The target is a UspA domain-containing protein from Mollusca.

Target sequence: MAEQRNVLIAMDESHHSDDAFQFYMRNVHRKTDHVVLLYVPEYHTIIQSPMVMTDVSVVTDLLQEEEKRIKGFLEQLGQKLKAAGIGGKVKSVGGTPGEVICKVTNDEQAHLVVIGSRGMGTIRRTLLGSVSDYIMHHSHVPVLVCKHPDTHKH

Starting minibinder sequence: MKIFFKGKLKVVMFKSNGELILIIVREDENNKDPEPWYWITVQNSNGKMLQTLYVADSSLRKDLDMVLKRYKLTKEERERVIKELEI

Structure prediction before any mutation:
């Protein structure tokens, strides 16, 4: 059997992560790859009431609202996989981007991590390197950092 | 461990490391792809959304099993969840 390669691609709402996905598809992708598109939203709390855990109807209603917050983006990520015809899944995990990416890399037994040049979960001026730097120091697998030449356009 | 249906939602609740974990599986009714796709959401007792997966029907059983395994459910417990939720 052909050996499956597991690839984790960190996604955010910026064009930088989309450019990284496209670069991976054009230059790196193998037909046997299983791709996890990972979104790391900023931490948030839905409910902190003990009553929530005793009434499933309340919990499910609130979960539906939180799913709306991220659903549109996750659906777009799902469409990327479907349109590309590649095996994979979409995953959203809350927390600190660098830590989450490294943990999910291990959980999914990824052989390669692909990230864009910008930090996740911060505004546009966050330096290249804060999340990428963390991942490179803590990842046990190869990391591909895709840089964006658009900063040189006039 | 409680395993049940709430309308179209497939629900499992259990305790892991002193926390109550809630996992909900729901078909994406707005999906236009011929293969059904599902949401798997995981929340703890503090109301924190721990993770969300969006997966195709063909991988639903495998991905749910992986989530359950992360929360230290035994093989027997995971098989029971999958069987009782009709996945």
């Amino acid at each position: 059997m052909a050996e499956q390669r597991n690839v984790l691609i960190a996604m955010d709402e910026s064009h930088h992560s989309d450019d990284a996905f496209q670069f991976y598809m054009r230059n790196v992708h193998r037909k046997t790859d299983h791709v996890v598109l990972l979104y790391v939203p900023e931490y948030h709390t839905i409910i902190q009431s003990p009553m929530v855990m005793t009434d499933v109807s309340v919990v499910t209603d609130l979960l539906q609202e939180e799913e709306k917050r991220i659903k549109g983006f996750l659906e777009q990520l799902g469409q990327k996989l479907k349109a590309a015809g590649i095996g994979g899944k979409v995953k959203s995990v809350g927390g600190t981007p660098g830590e989450v990416i490294c943990k999910v890399t291990n959980d999914e037994q990824a052989h390669l991590v692909v990230i864009g040049s910008r930090g996740m979960g911060t505004i546009r001026r966050t330096l290249l390197g804060s999340v990428s730097d963390y991942i490179m120091h803590h990842s046990h697998v190869p990391v591909l950092v895709c840089k964006h030449p658009d900063t040189h356009k006039h | 461990m409680k395993i049940f249906f709430k309308g179209k939602l497939k629900v499992v609740m259990f305790k892991s490391n002193g926390e109550l974990i809630l996992i909900i599986v729901r078909e994406d009714e707005n999906n236009k792809d011929p293969e059904p796709w599902y949401w798997i959401t995981v929340q703890n007792s503090n109301g924190k959304m721990l993770q969300t997966l969006y997966v195709a029907d063909s991988s639903l059983r495998k991905d749910l099993d992986m989530v359950l395994k992360r929360y230290k459910l035994t093989k027997e417990e995971r098989e029971r969840v999958i069987k009782e939720l009709e996945i």

All structures and binding effects described here are computed predictions, not measurements.

Problem: How do the binder substitutions L20->F and Y54->H affect the starting design?

Solution: The candidate underperforms in silico, so the start remains the working design. Binder L20 rests on target M53, while binder Y54 lies against target G78, hydrogen-bonds to K82 and pairs its backbone with V90. Histidine may be too short to reach K82, but the candidate cannot be placed reliably, and either substitution could be responsible.

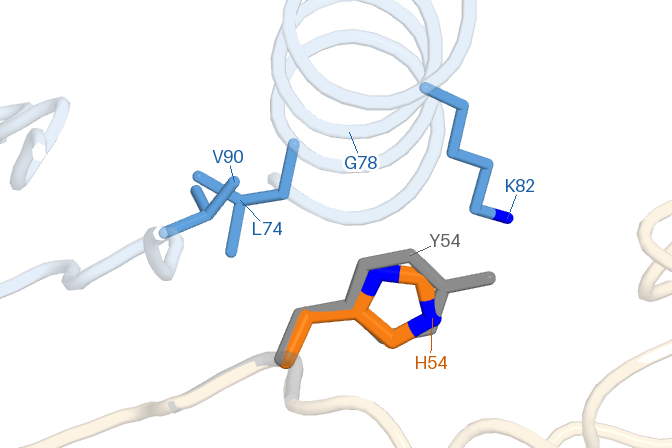
Binder Y54->H, overlaid on the earlier pose near target L74, G78, K82 and V90, with the old side chain gray, the new one orange and target residues blue. The close-ups each come from a single predicted structure, whose polar contacts are dashed; the text counts only contacts that most of the models share.

Problem: What follows from K6->I and L53->F, in the binder's first and fifth strands?

Solution: The pair is expected to hurt and is dropped. Isoleucine cannot make a side-chain hydrogen bond to target S57, the partner of binder K6. Phenylalanine may crowd the spot where binder L53 meets target K91, although the new arrangement is uncertain.

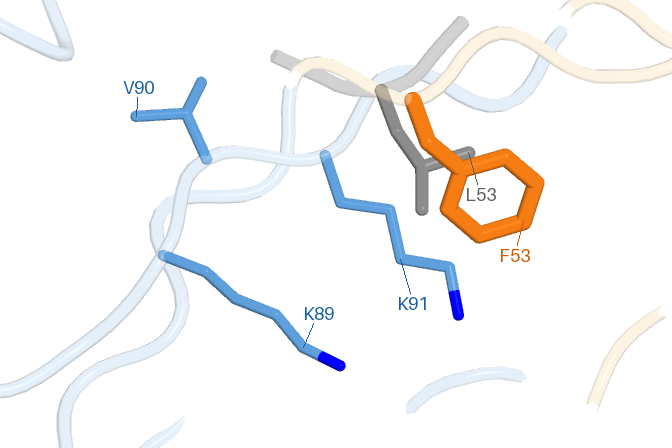
Binder L53->F beside target K89, V90 and K91.

Problem: How does the binder fare with T52->S and Y54->L, both in its fifth strand?

Solution: It scores below the working design. The original residues form backbone hydrogen bonds with target S92 and V90, joining the proteins strand to strand. No dependable pose emerges, but serine lacks a methyl group that may help against target L74, and leucine has no hydroxyl to offer target K82.

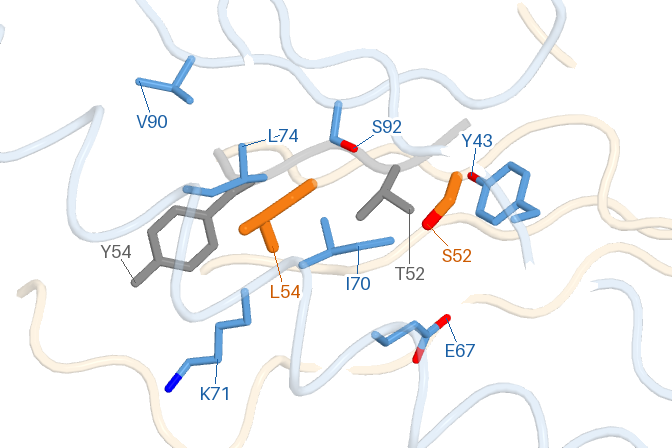
Binder T52->S and Y54->L, with target residues including L74, V90 and S92.

Problem: What happens with L9->P in the binder's second strand and W39->Q in its fourth?

Solution: The candidate underperforms in silico. Binder L9 touches target T60, and binder W39 covers K71, L74 and E75 on a target helix. Proline tends to disrupt strands and glutamine gives up a broad aromatic face; either could matter, and the model is too uncertain to show what replaces those contacts.

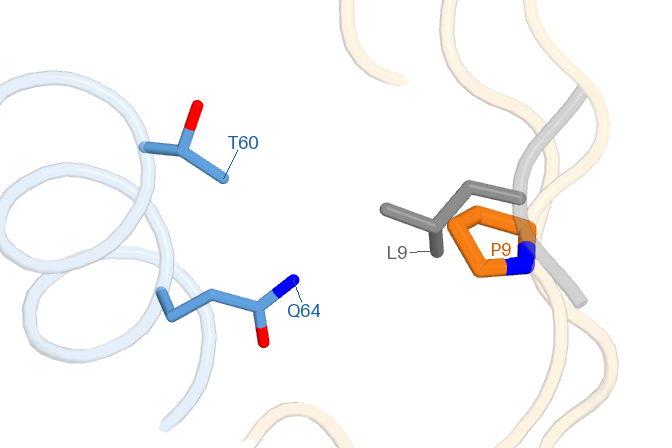
Binder L9->P near target T60 and Q64.

Problem: Does D33->A, in a binder loop, make a difference?

Solution: The candidate scores about level with the working design and is not adopted. Alanine leans on target K82 just as aspartate does, which suggests that the negative charge contributes little here.

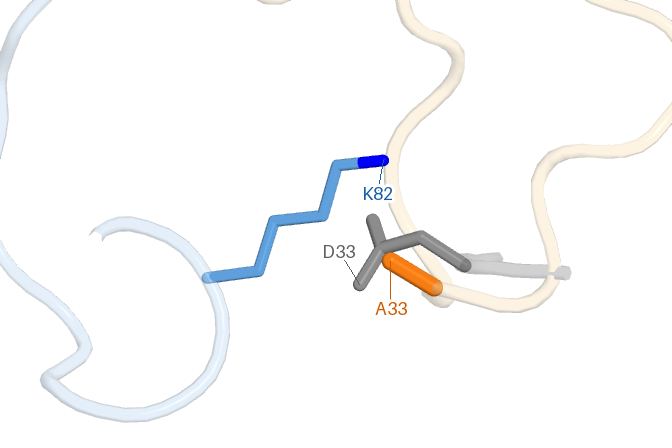
Binder D33->A next to target K82.

Problem: What is the effect of combining L20->Q with M66->R in the binder?

Solution: Together they are expected to hurt. Glutamine puts a polar group where binder L20 meets the nonpolar target M53. M66, on the binder's helix, only grazes target K89, D107 and E108, so arginine would face both kinds of charge. Its actual partners are unresolved.

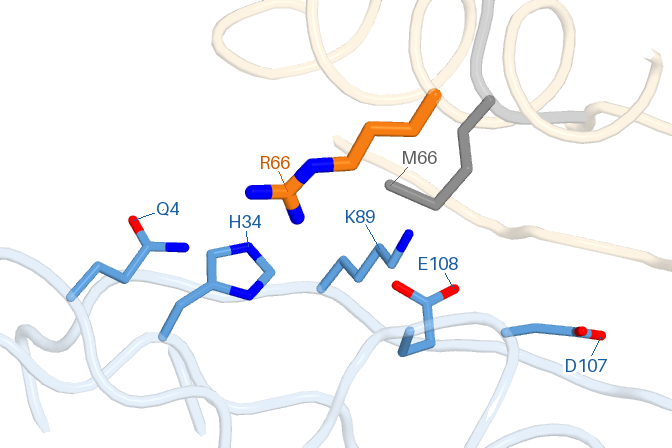
Binder M66->R near target Q4, H34, K89, D107 and E108.

Problem: Binder W37 lies against target K82. What does W37->E do?

Solution: It scores below the working design. Glutamate could in principle pair with the lysine, but no trustworthy pose supports that. Because this substitution stands alone, a fair inference is that the broad ring offers K82 something a small acidic group cannot replace.

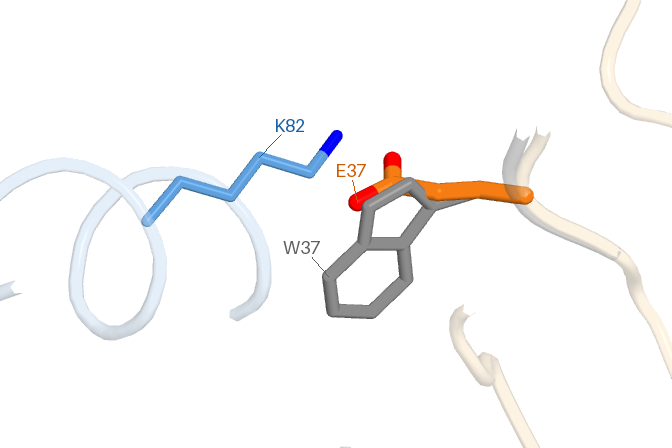
Binder W37->E, overlaid on the earlier pose beside target K82.

Problem: How does D63->Q, on the binder's helix, compare with the working design?

Solution: It underperforms in silico. Binder D63 sits against target K89 and forms a salt bridge with it. Glutamine is longer and neutral, so losing the charge pair is the likely cause, though the candidate's placement is unclear.

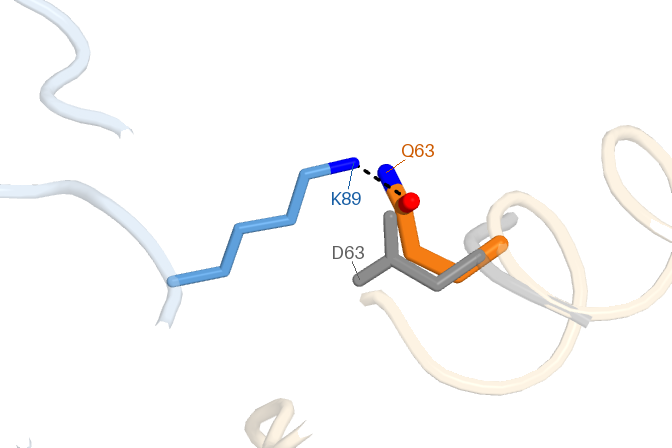
Binder D63->Q facing target K89.

Problem: What comes of making F4->L and D28->Y in the binder?

Solution: Predicted binding is essentially unchanged, and the working design stays. Binder F4 contacts target V56, a role leucine might also fill. Tyrosine removes the like-charge pairing of binder D28 with target E75. Without a reliable pose, two neutral effects are hard to tell from two that cancel.

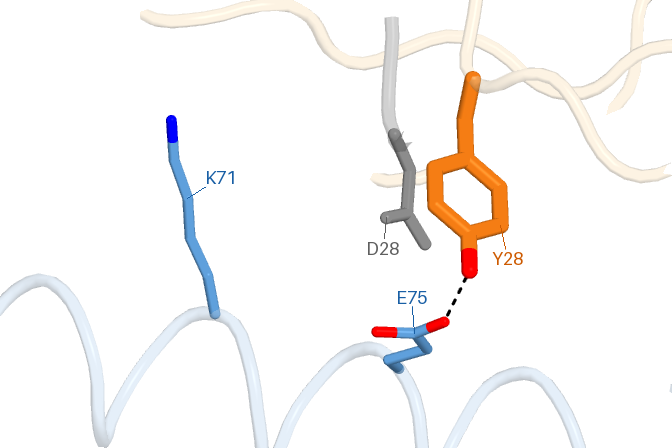
Binder D28->Y near target K71 and E75.

Problem: How does the binder respond to W39->F together with M49->L?

Solution: The modelled interface improves greatly, and this candidate becomes the working design. Binder F39 keeps tryptophan's contacts with target K71, L74 and E75, while binder Y54 gains packing against target E75 and V90. Binder L49 only brushes target L63, whereas methionine lies against both L63 and E66. The smaller ring may let the surfaces settle closer, but neither substitution can be credited alone.

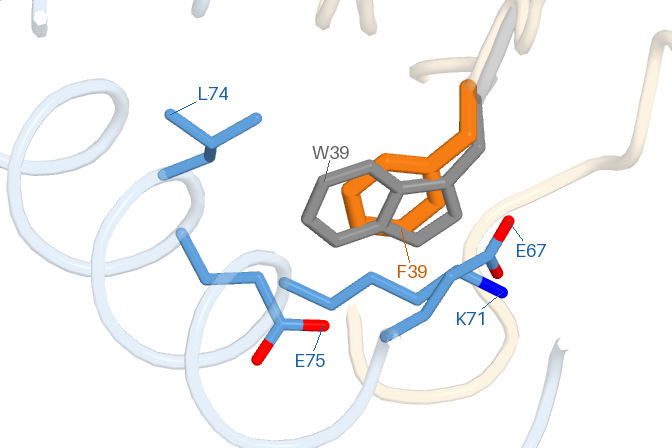
Binder W39->F among target E67, K71, L74 and E75.

Problem: With binder F39 and L49 in place, what do L20->F and T41->I do?

Solution: The candidate scores far below the working design. Binder F20 meets target M53 as leucine does, and binder I41 presses on target E67, which threonine scarcely reaches. A nonpolar group against a carboxylate may be costly, but the contacts do not clearly explain so large a drop.

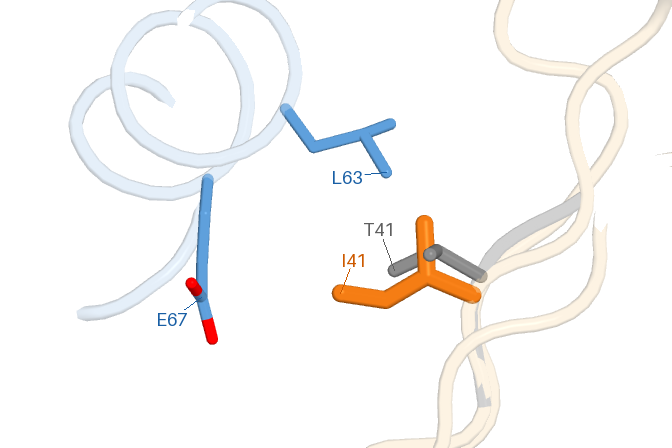
Binder T41->I beside target L63 and E67.

Problem: Binder R70 sits near the like charge of target K103. What results from R70->W?

Solution: The modelled interface deteriorates sharply. Tryptophan lies against target V93 and K103, but the whole binder shifts. Binder L9 and I24 gain contact with target V56, and binder D28 forms a salt bridge with target K71 instead of sitting near E75. Meanwhile binder L22 leaves target V59, and binder N31 loses its hydrogen bond to target K82. The bulky ring seems to impose a poorer overall fit.

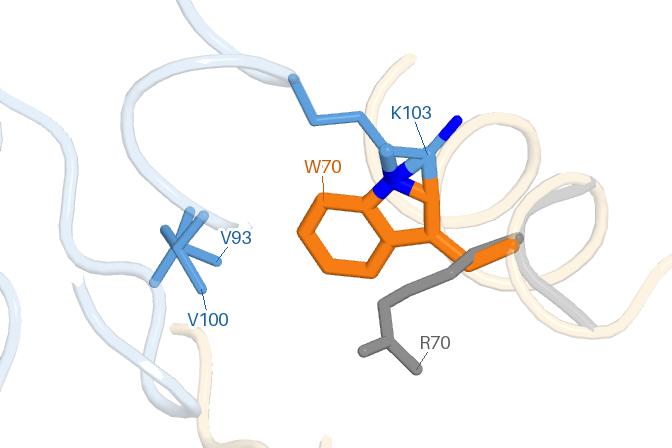
Binder R70->W near target V93, V100 and K103, with the old binder overlaid on the new pose.

Problem: What does V55->W do in the binder's fifth strand?

Solution: It is expected to hurt badly. Binder V55 touches target K89, right beside the paired backbones. Valine suits strands, and tryptophan may simply be too large here, although the prediction gives no firm geometry to confirm it.

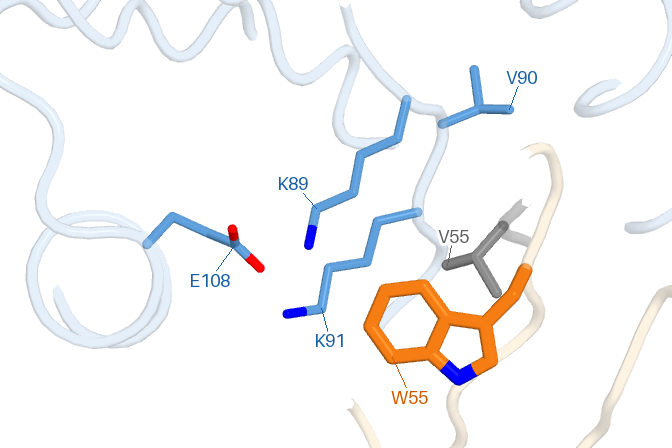
Binder V55->W with target K89, V90, K91 and E108.

Problem: How does the binder fare with K6->H alone?

Solution: It underperforms the working design in silico. Lysine only skims target S57, whereas histidine contacts S57 and T60 and hydrogen-bonds to T60. These gains do not explain the result, a reminder that extra contacts need not mean stronger predicted binding.

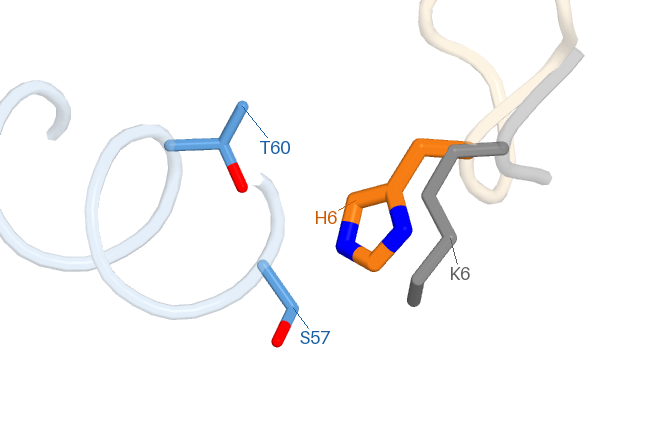
Binder K6->H next to target S57 and T60.

Problem: What is the effect of N44->D and S45->G in a binder loop?

Solution: The candidate outperforms the working design in silico, and both substitutions are carried forward. Binder N44 lightly touches target M53, and binder S45 grazes target P50 and M53. Neither replacement holds a lasting contact, and binder F39 loses its packing on target L74. The contacts do not account for the gain; aspartate and glycine are common in tight turns, so the loop's own shape may benefit.

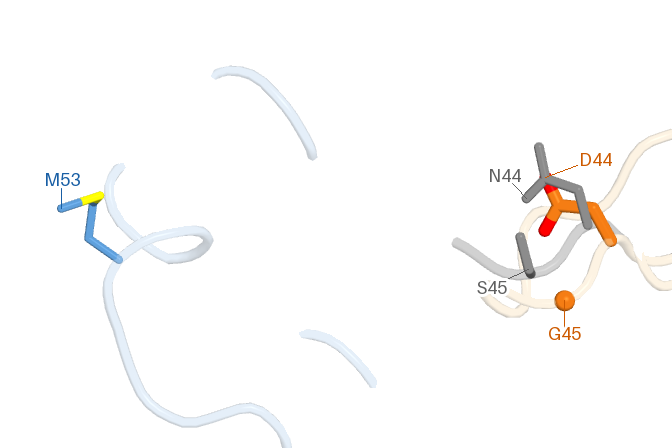
Binder N44->D and S45->G near target M53.

Problem: What happens when the binder takes F39->Y and M66->G?

Solution: The modelled interface deteriorates severely. Binder F39 contacts target K71 and E75, whereas Y39 contacts K71 and L74. Binder D28 and Y54 lose their packing on target E75, and Y54 also leaves target L74. Binder R26 gains a salt bridge to target E67, but binder R70 approaches the like charge of target K91. Glycine gives up methionine's faint contacts and may weaken the binder's helix, while the new hydroxyl may disturb its neighbors; the two effects cannot be separated.

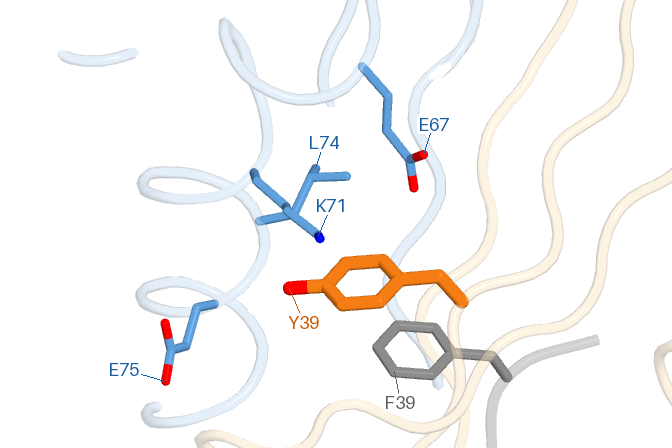
Binder F39->Y among target E67, K71, L74 and E75.

Problem: How do T52->Q and Y54->N, two amides in the binder's fifth strand, perform?

Solution: The candidate scores far below the working design. Besides pairing with the target strand, binder T52 touches target L74, and binder Y54 now spans target L74, E75, G78 and V90 while hydrogen-bonding to K82. Asparagine probably cannot fill that space, and glutamine lacks threonine's strand-favoring branch. Where they would sit remains unsettled.

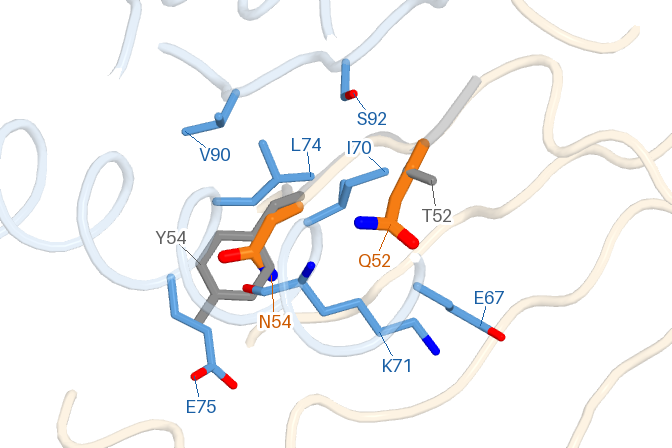
Binder T52->Q and Y54->N, overlaid on the earlier pose near target residues including L74, E75, V90 and S92.

Problem: What does Q43->F do in the binder's fourth strand?

Solution: The candidate outperforms the working design by a wide margin in silico and replaces it. Binder Q43 has no stable partner at this stage, whereas phenylalanine settles against target L62. Binder L9 and I24 also gain contact with target L63, and I24 with target V59. The ring plausibly completes a hydrophobic cluster along this target helix.

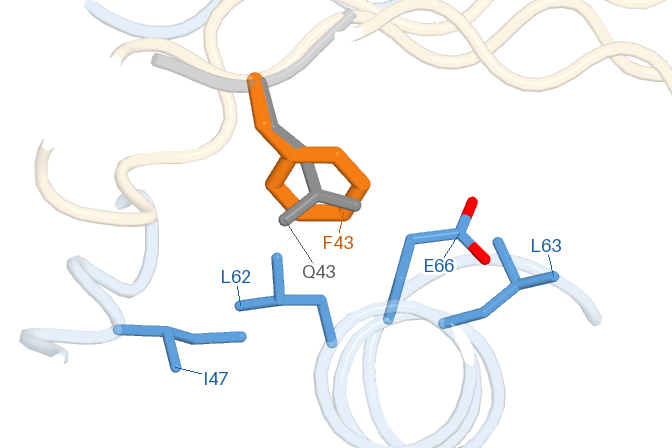
Binder Q43->F near target I47, L62, L63 and E66, with the old binder overlaid on the new pose.

The best design overall carries W39->F, Q43->F, N44->D, S45->G and M49->L. It scores far above the start, and its interface is predicted with confidence.

Final sequence: MKIFFKGKLKVVMFKSNGELILIIVREDENNKDPEPWYFITVFDGNGKLLQTLYVADSSLRKDLDMVLKRYKLTKEERERVIKELEI

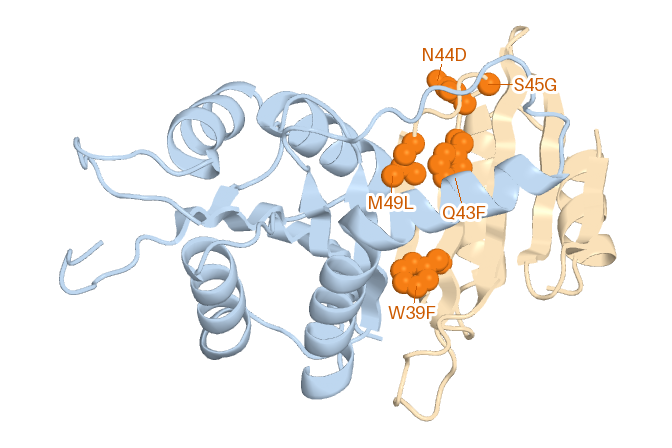
The final complex, with the target pale blue, the binder pale orange and the side chains that differ from the start as orange spheres.

Against this target, the predictions favor a binder strand that pairs with target V90 and S92, carrying T52 and Y54, with aliphatic L53 and V55 alongside. They also favor aromatic side chains on the target's helical surface: binder W37 on target K82, binder F39 on target K71, L74 and E75, and binder F43 on target L62. Nonpolar binder L9, L20, L22 and I24 cover the patch formed by target M53, V59 and L63, and an acid at binder position 63 suits target K89. Binder F39 with L49, and D44 with G45, are supported only as pairs.

The predictions disfavor tryptophan at binder positions 55 and 70, histidine at 6, glutamate at 37 and glutamine at 63. Every candidate that replaces binder Y54 or L20 also scores lower, as do those putting proline in a strand or glycine in the helix, though each carries a second substitution. Added bulk is expected to help where it meets uncovered nonpolar target surface and leaves the strand pairing intact.